# Fitting an antibody to ribosomal protein uL23

A binding site that mixes oily and charged groups poses two problems at once: the binder must cover nonpolar surface closely, and it must offer partners to the charges it takes out of water. This site on large ribosomal subunit protein uL23, from Latilactobacillus sakei subsp. sakei, held such a mixture, spread over helices, strands and an acidic tail. The binder was an antibody Fv.

Target sequence: MEARDVILRPVVTESSMAAMDDKKYTFDVDVRANKTQVRYAIEEIFGVNVKNVNIMNVRGKLKRQGRYAGYTKKRRKAIVTLTADSKEIKIFED

Starting design: VH: QVQLVQSGAEVKKPGASVKVSCKASGYVFTFYLINWVRQAPGQGLEWMGEIEPYDGDTYYDEKFQGRVTMTRDTSISTAYMELSRLRSDDTAVYYCARSLLGRRSSMDYWGQGTTVTVSS VL: DIQMTQSPSFLSASVGDRVTITCRASQSISIYLAWYQQKPEKAPKRLIYKGSKLAAGVPSRFSGSGSGTEFTLTISSLQPEDFATYYCQQYYEHPKTFGQGTKLEIK

The structures and the effect of every mutation were computed by a predictive model, not measured. Each candidate was made from, and compared with, the best design so far, called the parent sequence. Antibody residues are labelled heavy or light and numbered sequentially along each chain.

## Heavy CDR-H1 and the nonpolar patch

The first candidate combined heavy F31S with heavy Y32H, and predicted affinity fell sharply. In the parent sequence, heavy F31 had rested against target I7, L8, R9, P10, F46 and I91, while heavy Y32 only grazed target I91. With both replaced, the model could not place the antibody reliably. Trading a phenyl ring for a small polar serine on this mostly oily patch was a plausible cause, although the histidine may have contributed.

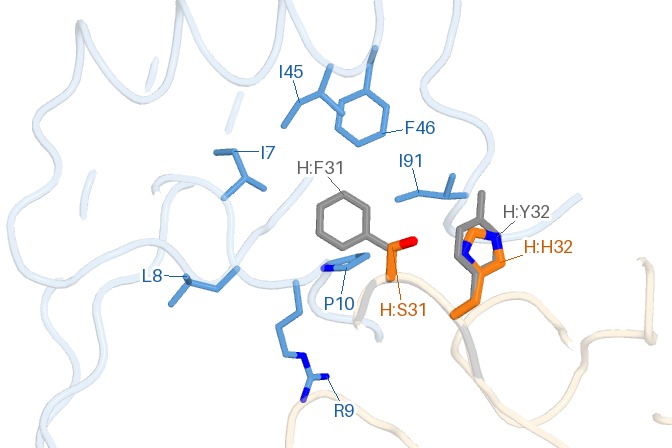
Heavy F31S and Y32H are overlaid on the parent's pose beside target I7, L8, R9, P10, I45, F46 and I91, with old side chains gray, new ones orange and target residues blue. In every panel, a dashed line is a polar contact in that particular model; the text follows the consensus of the predictions, so the two can differ.

Heavy F31V, made alone, was strongly disfavored by the calculation. The broad contact of the ring gave way to an uncertain binding position. Valine is hydrophobic but short and branched, which suggested that the patch needed reach or a flat face as well as oiliness.

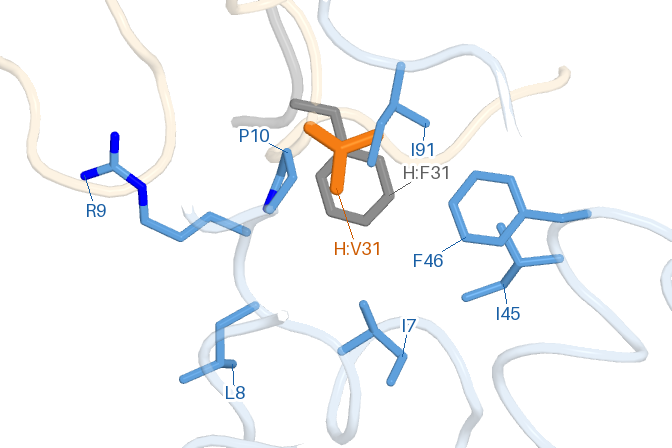
Heavy F31V is shown among target I7, L8, R9, P10, I45, F46 and I91.

## Heavy CDR-H2 and the target strand

With heavy Y54E, predicted affinity stayed about the same. Glutamate lay against target L8 and R9, as tyrosine had, and heavy L101 picked up a contact with target R9. The new acid formed no salt bridge with that arginine, a reminder that neighboring opposite charges do not always pair.

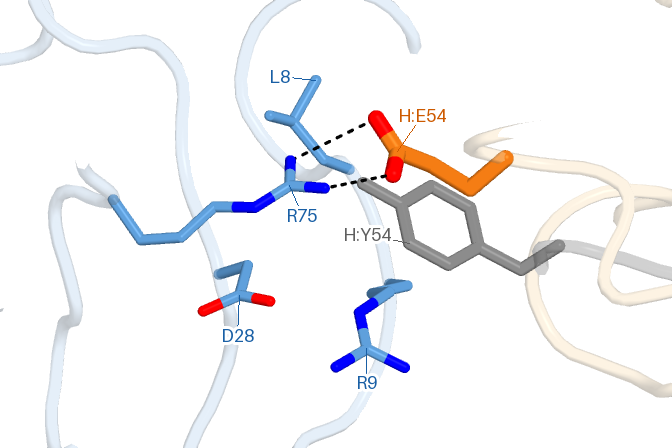
Heavy Y54E is shown with target L8, R9, D28 and R75.

Heavy Y54M likewise made little difference to the calculation. Methionine kept the contacts with target L8 and R9. Since aromatic, acidic and flexible nonpolar side chains served about equally, the position appeared to be tolerant. Neither replacement was kept.

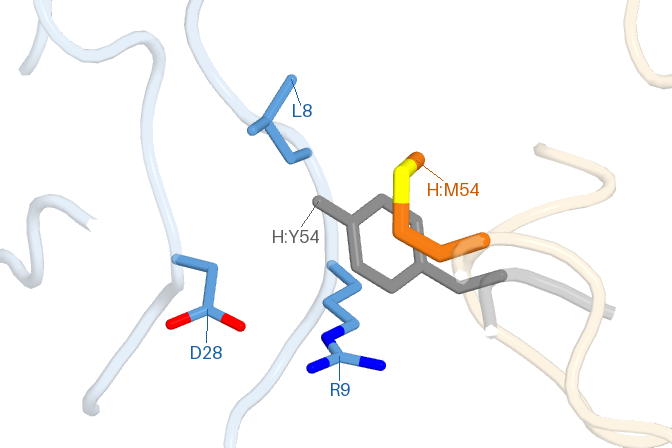
Heavy Y54M appears beside target L8, R9 and D28.

## The loops around the patch, the arginine and the tail

Pairing heavy F31N with light Y32S made the antibody far less likely to bind, by the model. Heavy F31 had covered the nonpolar patch, whereas light Y32 had made no lasting contact with the target, and the double mutant had no dependable placement. Suspicion fell mainly on the polar asparagine, though the pair did not isolate it.

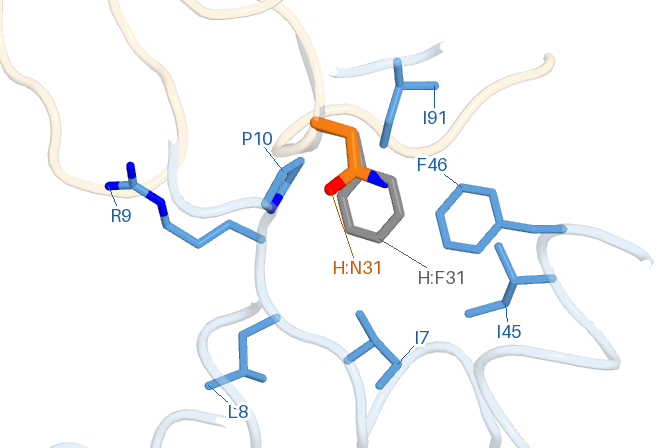
Heavy F31N is overlaid on the parent's pose with target I7, L8, R9, P10, I45, F46 and I91.

Heavy D55Q lowered predicted affinity. The aspartate had formed a salt bridge with target R9, but neutral glutamine found no steady partner. The bridge from heavy E52 to the same arginine disappeared too, suggesting that one contact helped to hold target R9 in place for the other. A new contact between light Y91 and target E93 did not make up the loss.

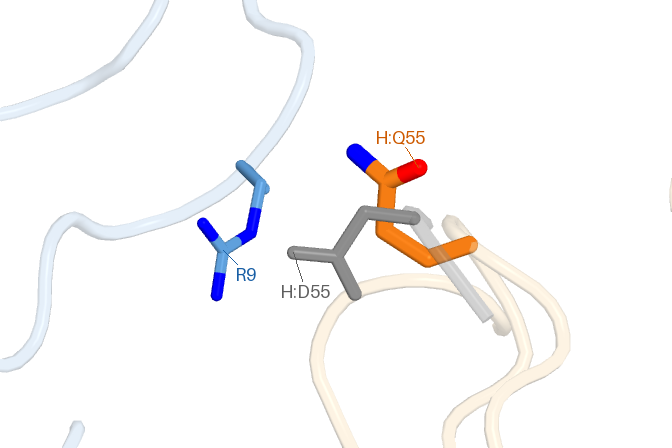
Heavy D55Q is shown next to target R9.

The calculation strongly disfavored heavy L100E, in CDR-H3. Leucine had leaned on target I91 and E93, and with glutamate the model settled on no clear arrangement. The target ends in E93 and D94, so another acid there probably met repulsion while also giving up nonpolar contact.

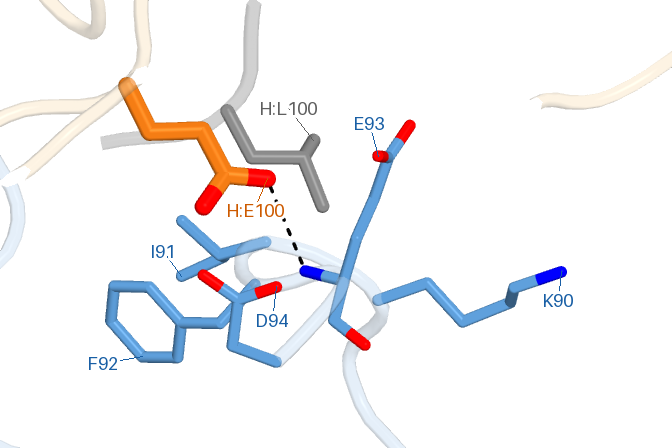
Heavy L100E is shown along target K90, I91, F92, E93 and D94.

Heavy T30F brought a large drop in predicted affinity. Threonine had made a hydrogen bond to the backbone of target L8, and the mutant could not be positioned with confidence. A phenylalanine side chain cannot supply that bond, and its bulk may also have hindered a close approach to the backbone.

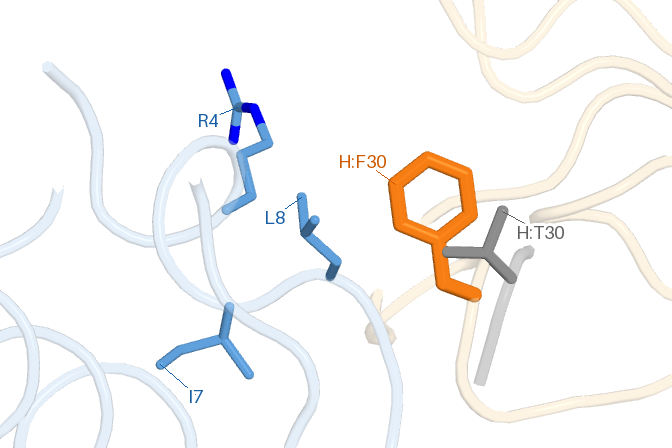
Heavy T30F appears with target R4, I7 and L8.

## The light framework and the target's terminus

Light Y49L raised predicted affinity, and this candidate became the parent sequence. At this framework position, tyrosine and leucine both sat against target D94. The smaller side chain may have suited the end of the target chain better, but the contact itself did not explain the gain.

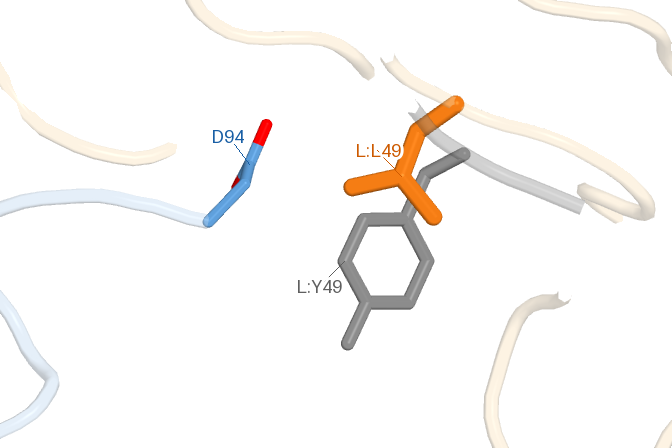
Light Y49L is shown beside target D94.

## The heavy loops from strand to tail

Heavy E52D left the antibody less likely to bind, by the model. Aspartate preserved the salt bridge with target R9, but heavy T30 lost its hydrogen bond to target L8, and heavy F31 lost touch with target I91. Meanwhile, heavy L100 gained contact with target F92, and heavy S106 formed hydrogen bonds to target E93. Aspartate is one methylene shorter than glutamate, so keeping the bridge may have shifted the antibody at the expense of CDR-H1.

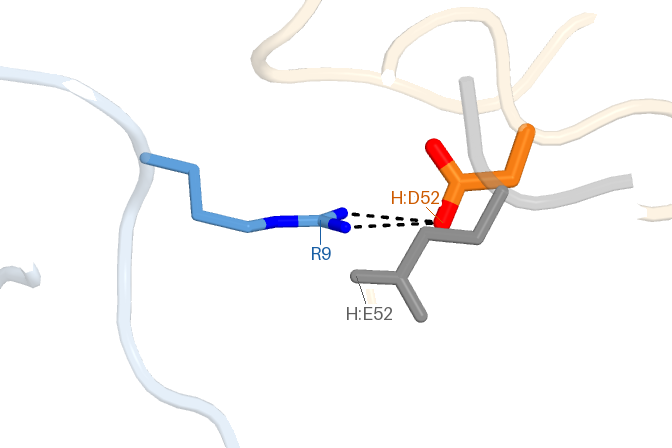
Heavy E52D is shown with target R9.

Heavy F31V was tried again, now alongside the inherited light Y49L, and predicted affinity fell steeply. As before, removing the ring from the nonpolar patch left no trustworthy placement. The light-chain mutation evidently had not eased the dependence on phenylalanine.

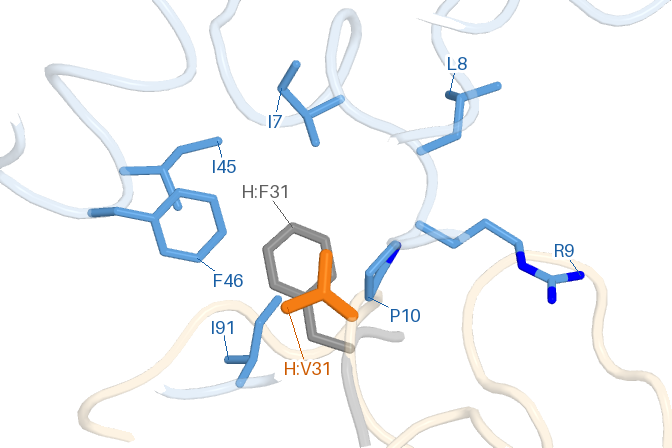
Heavy F31V appears against target I7, L8, R9, P10, I45, F46 and I91.

A candidate carrying heavy T30F and heavy L100N was heavily disfavored by the calculation. Heavy position 30 went from hydrogen bonding with the backbone of target L8 to merely brushing target L8 and R9. Heavy L100 had pressed against target I91, E93 and D94 in this parent sequence, whereas asparagine only skimmed those residues and target F92. Heavy T30F had already been very damaging alone, so the asparagine's share remained unknown.

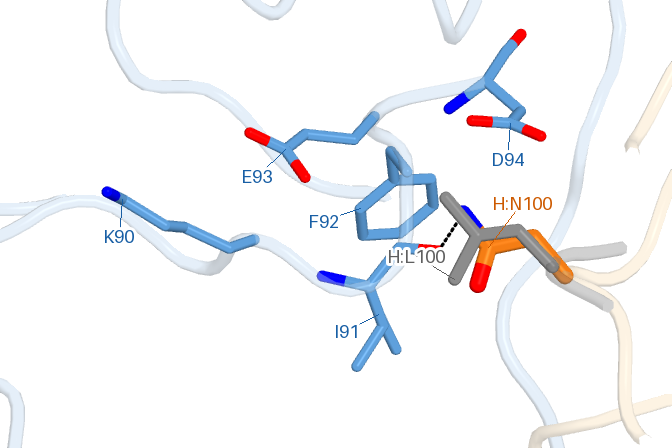
Heavy L100N is shown with target K90, I91, F92, E93 and D94.

Heavy L100R made binding more likely, by the model, and was carried forward. Arginine gave up leucine's contact with target I91, kept target E93 and D94, and reached target V12 and F92. Target D94 gained hydrogen bonds from heavy S106 and light Y91, while its backbone lost one from light K53.

A long, positive side chain plausibly suited the acidic tail, which would also fit the poor result with glutamate. The arginine itself showed no salt bridge, however, so the benefit may have come from packing, general electrostatic attraction or the rearranged hydrogen bonds.

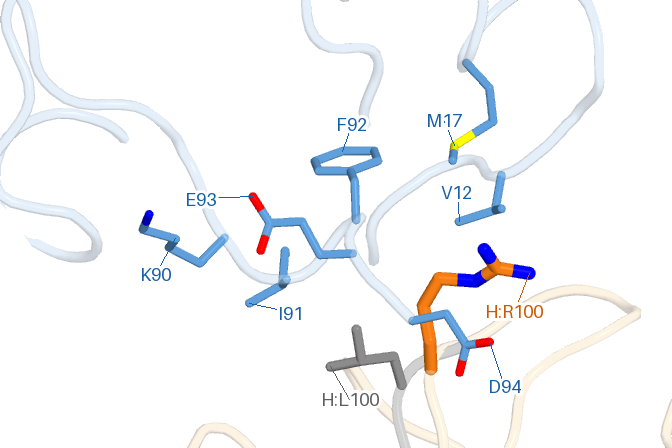
Heavy L100R is shown among target V12, M17, K90, I91, F92, E93 and D94.

When heavy D55Y and heavy L101V were made together, predicted affinity rose, and both entered the parent sequence. Tyrosine replaced the salt bridge to target R9 with packing against target R9 and R75 and a hydrogen bond to target D28. Heavy E52 kept its own bridge and now also lay against target R9. Valine retained leucine's contact with target P10 and added target V12.

Neither mutation could be credited separately. Still, the pair showed that heavy position 55 did not have to be acidic in this setting, perhaps because tyrosine supplied substitute contacts where glutamine had supplied none.

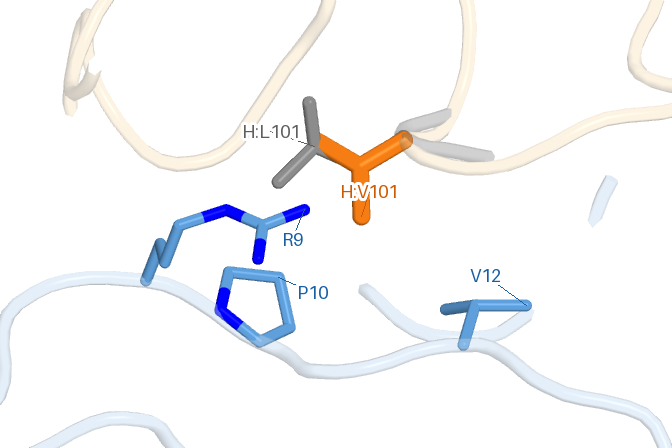
Heavy L101V appears beside target R9, P10 and V12.

## The CDR-H3 serines and the terminal aspartate

Heavy S105K with heavy S106N was far less likely to bind, by the model. Lysine turned a glancing contact with target D94 into a salt bridge, but asparagine lost the hydrogen bonds that heavy S106 had made to that residue. Target D94 also lost its salt bridge with light R46 and its hydrogen bond with light Y91. Heavy R100 gained hydrogen bonds to the backbone of target K90 and I91, along with packing on the latter. Apparently the existing network around target D94 was worth more than all these additions.

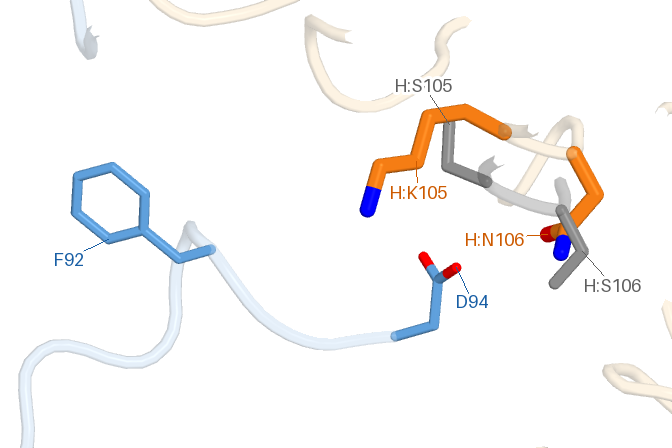
Heavy S105K and S106N are shown with target F92 and D94.

## The nonpolar patch beneath CDR-H1

Heavy F31L reduced predicted affinity by a wide margin. Leucine still met target R9, F46 and I91, but no longer target I7, L8 or P10. Heavy V28 also lost contact with target R4, while heavy R100 gained one with target I91. Even a fairly large aliphatic side chain seemed unable to span the surface covered by the ring.

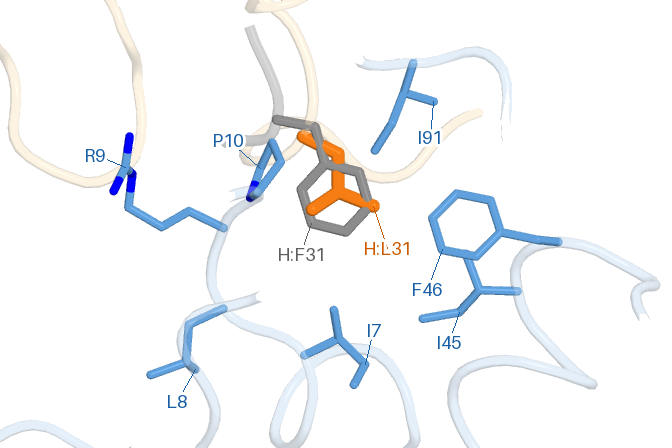
Heavy F31L is shown amid target I7, L8, R9, P10, I45, F46 and I91.

## The whole interface

The best design in the series carried light Y49L with heavy D55Y, L100R and L101V. The calculation favored it greatly over the start, and its interface was predicted with confidence.

Final design: VH: QVQLVQSGAEVKKPGASVKVSCKASGYVFTFYLINWVRQAPGQGLEWMGEIEPYYGDTYYDEKFQGRVTMTRDTSISTAYMELSRLRSDDTAVYYCARSRVGRRSSMDYWGQGTTVTVSS VL: DIQMTQSPSFLSASVGDRVTITCRASQSISIYLAWYQQKPEKAPKRLILKGSKLAAGVPSRFSGSGSGTEFTLTISSLQPEDFATYYCQQYYEHPKTFGQGTKLEIK

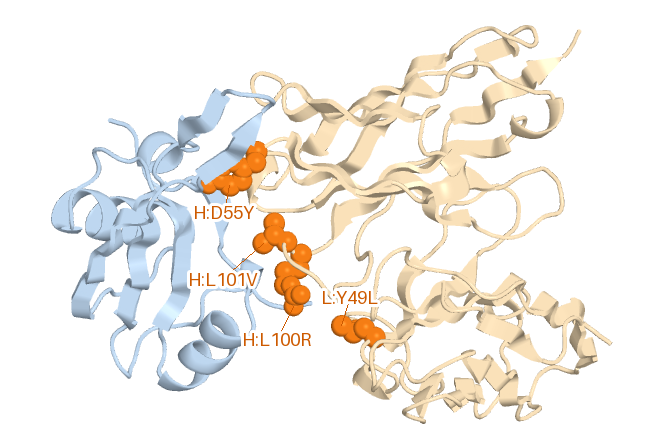
The final complex is shown with the target pale blue, the antibody pale orange and the side chains that differ from the start as orange spheres.

On the nonpolar patch, the predictions favored phenylalanine at heavy 31, next to a threonine at heavy 30 that could hydrogen bond to the target backbone. Around target R9, they favored the longer acid, glutamate, at heavy 52, and tyrosine at heavy 55 in combination with valine at heavy 101. Heavy 54 accepted varied chemistry. At the acidic tail, they favored arginine at heavy 100 and leucine at light 49, with heavy S106, light R46 and light Y91 supplying polar partners for target D94.

By the same predictions, the changes to avoid were smaller, nonaromatic residues at heavy 31, a bulky ring at heavy 30, a shorter acid at heavy 52 and a negative charge at heavy 100. They also argued against removing the salt bridge at heavy 55 without replacement contacts, or trading the network around target D94 for a new charge pair.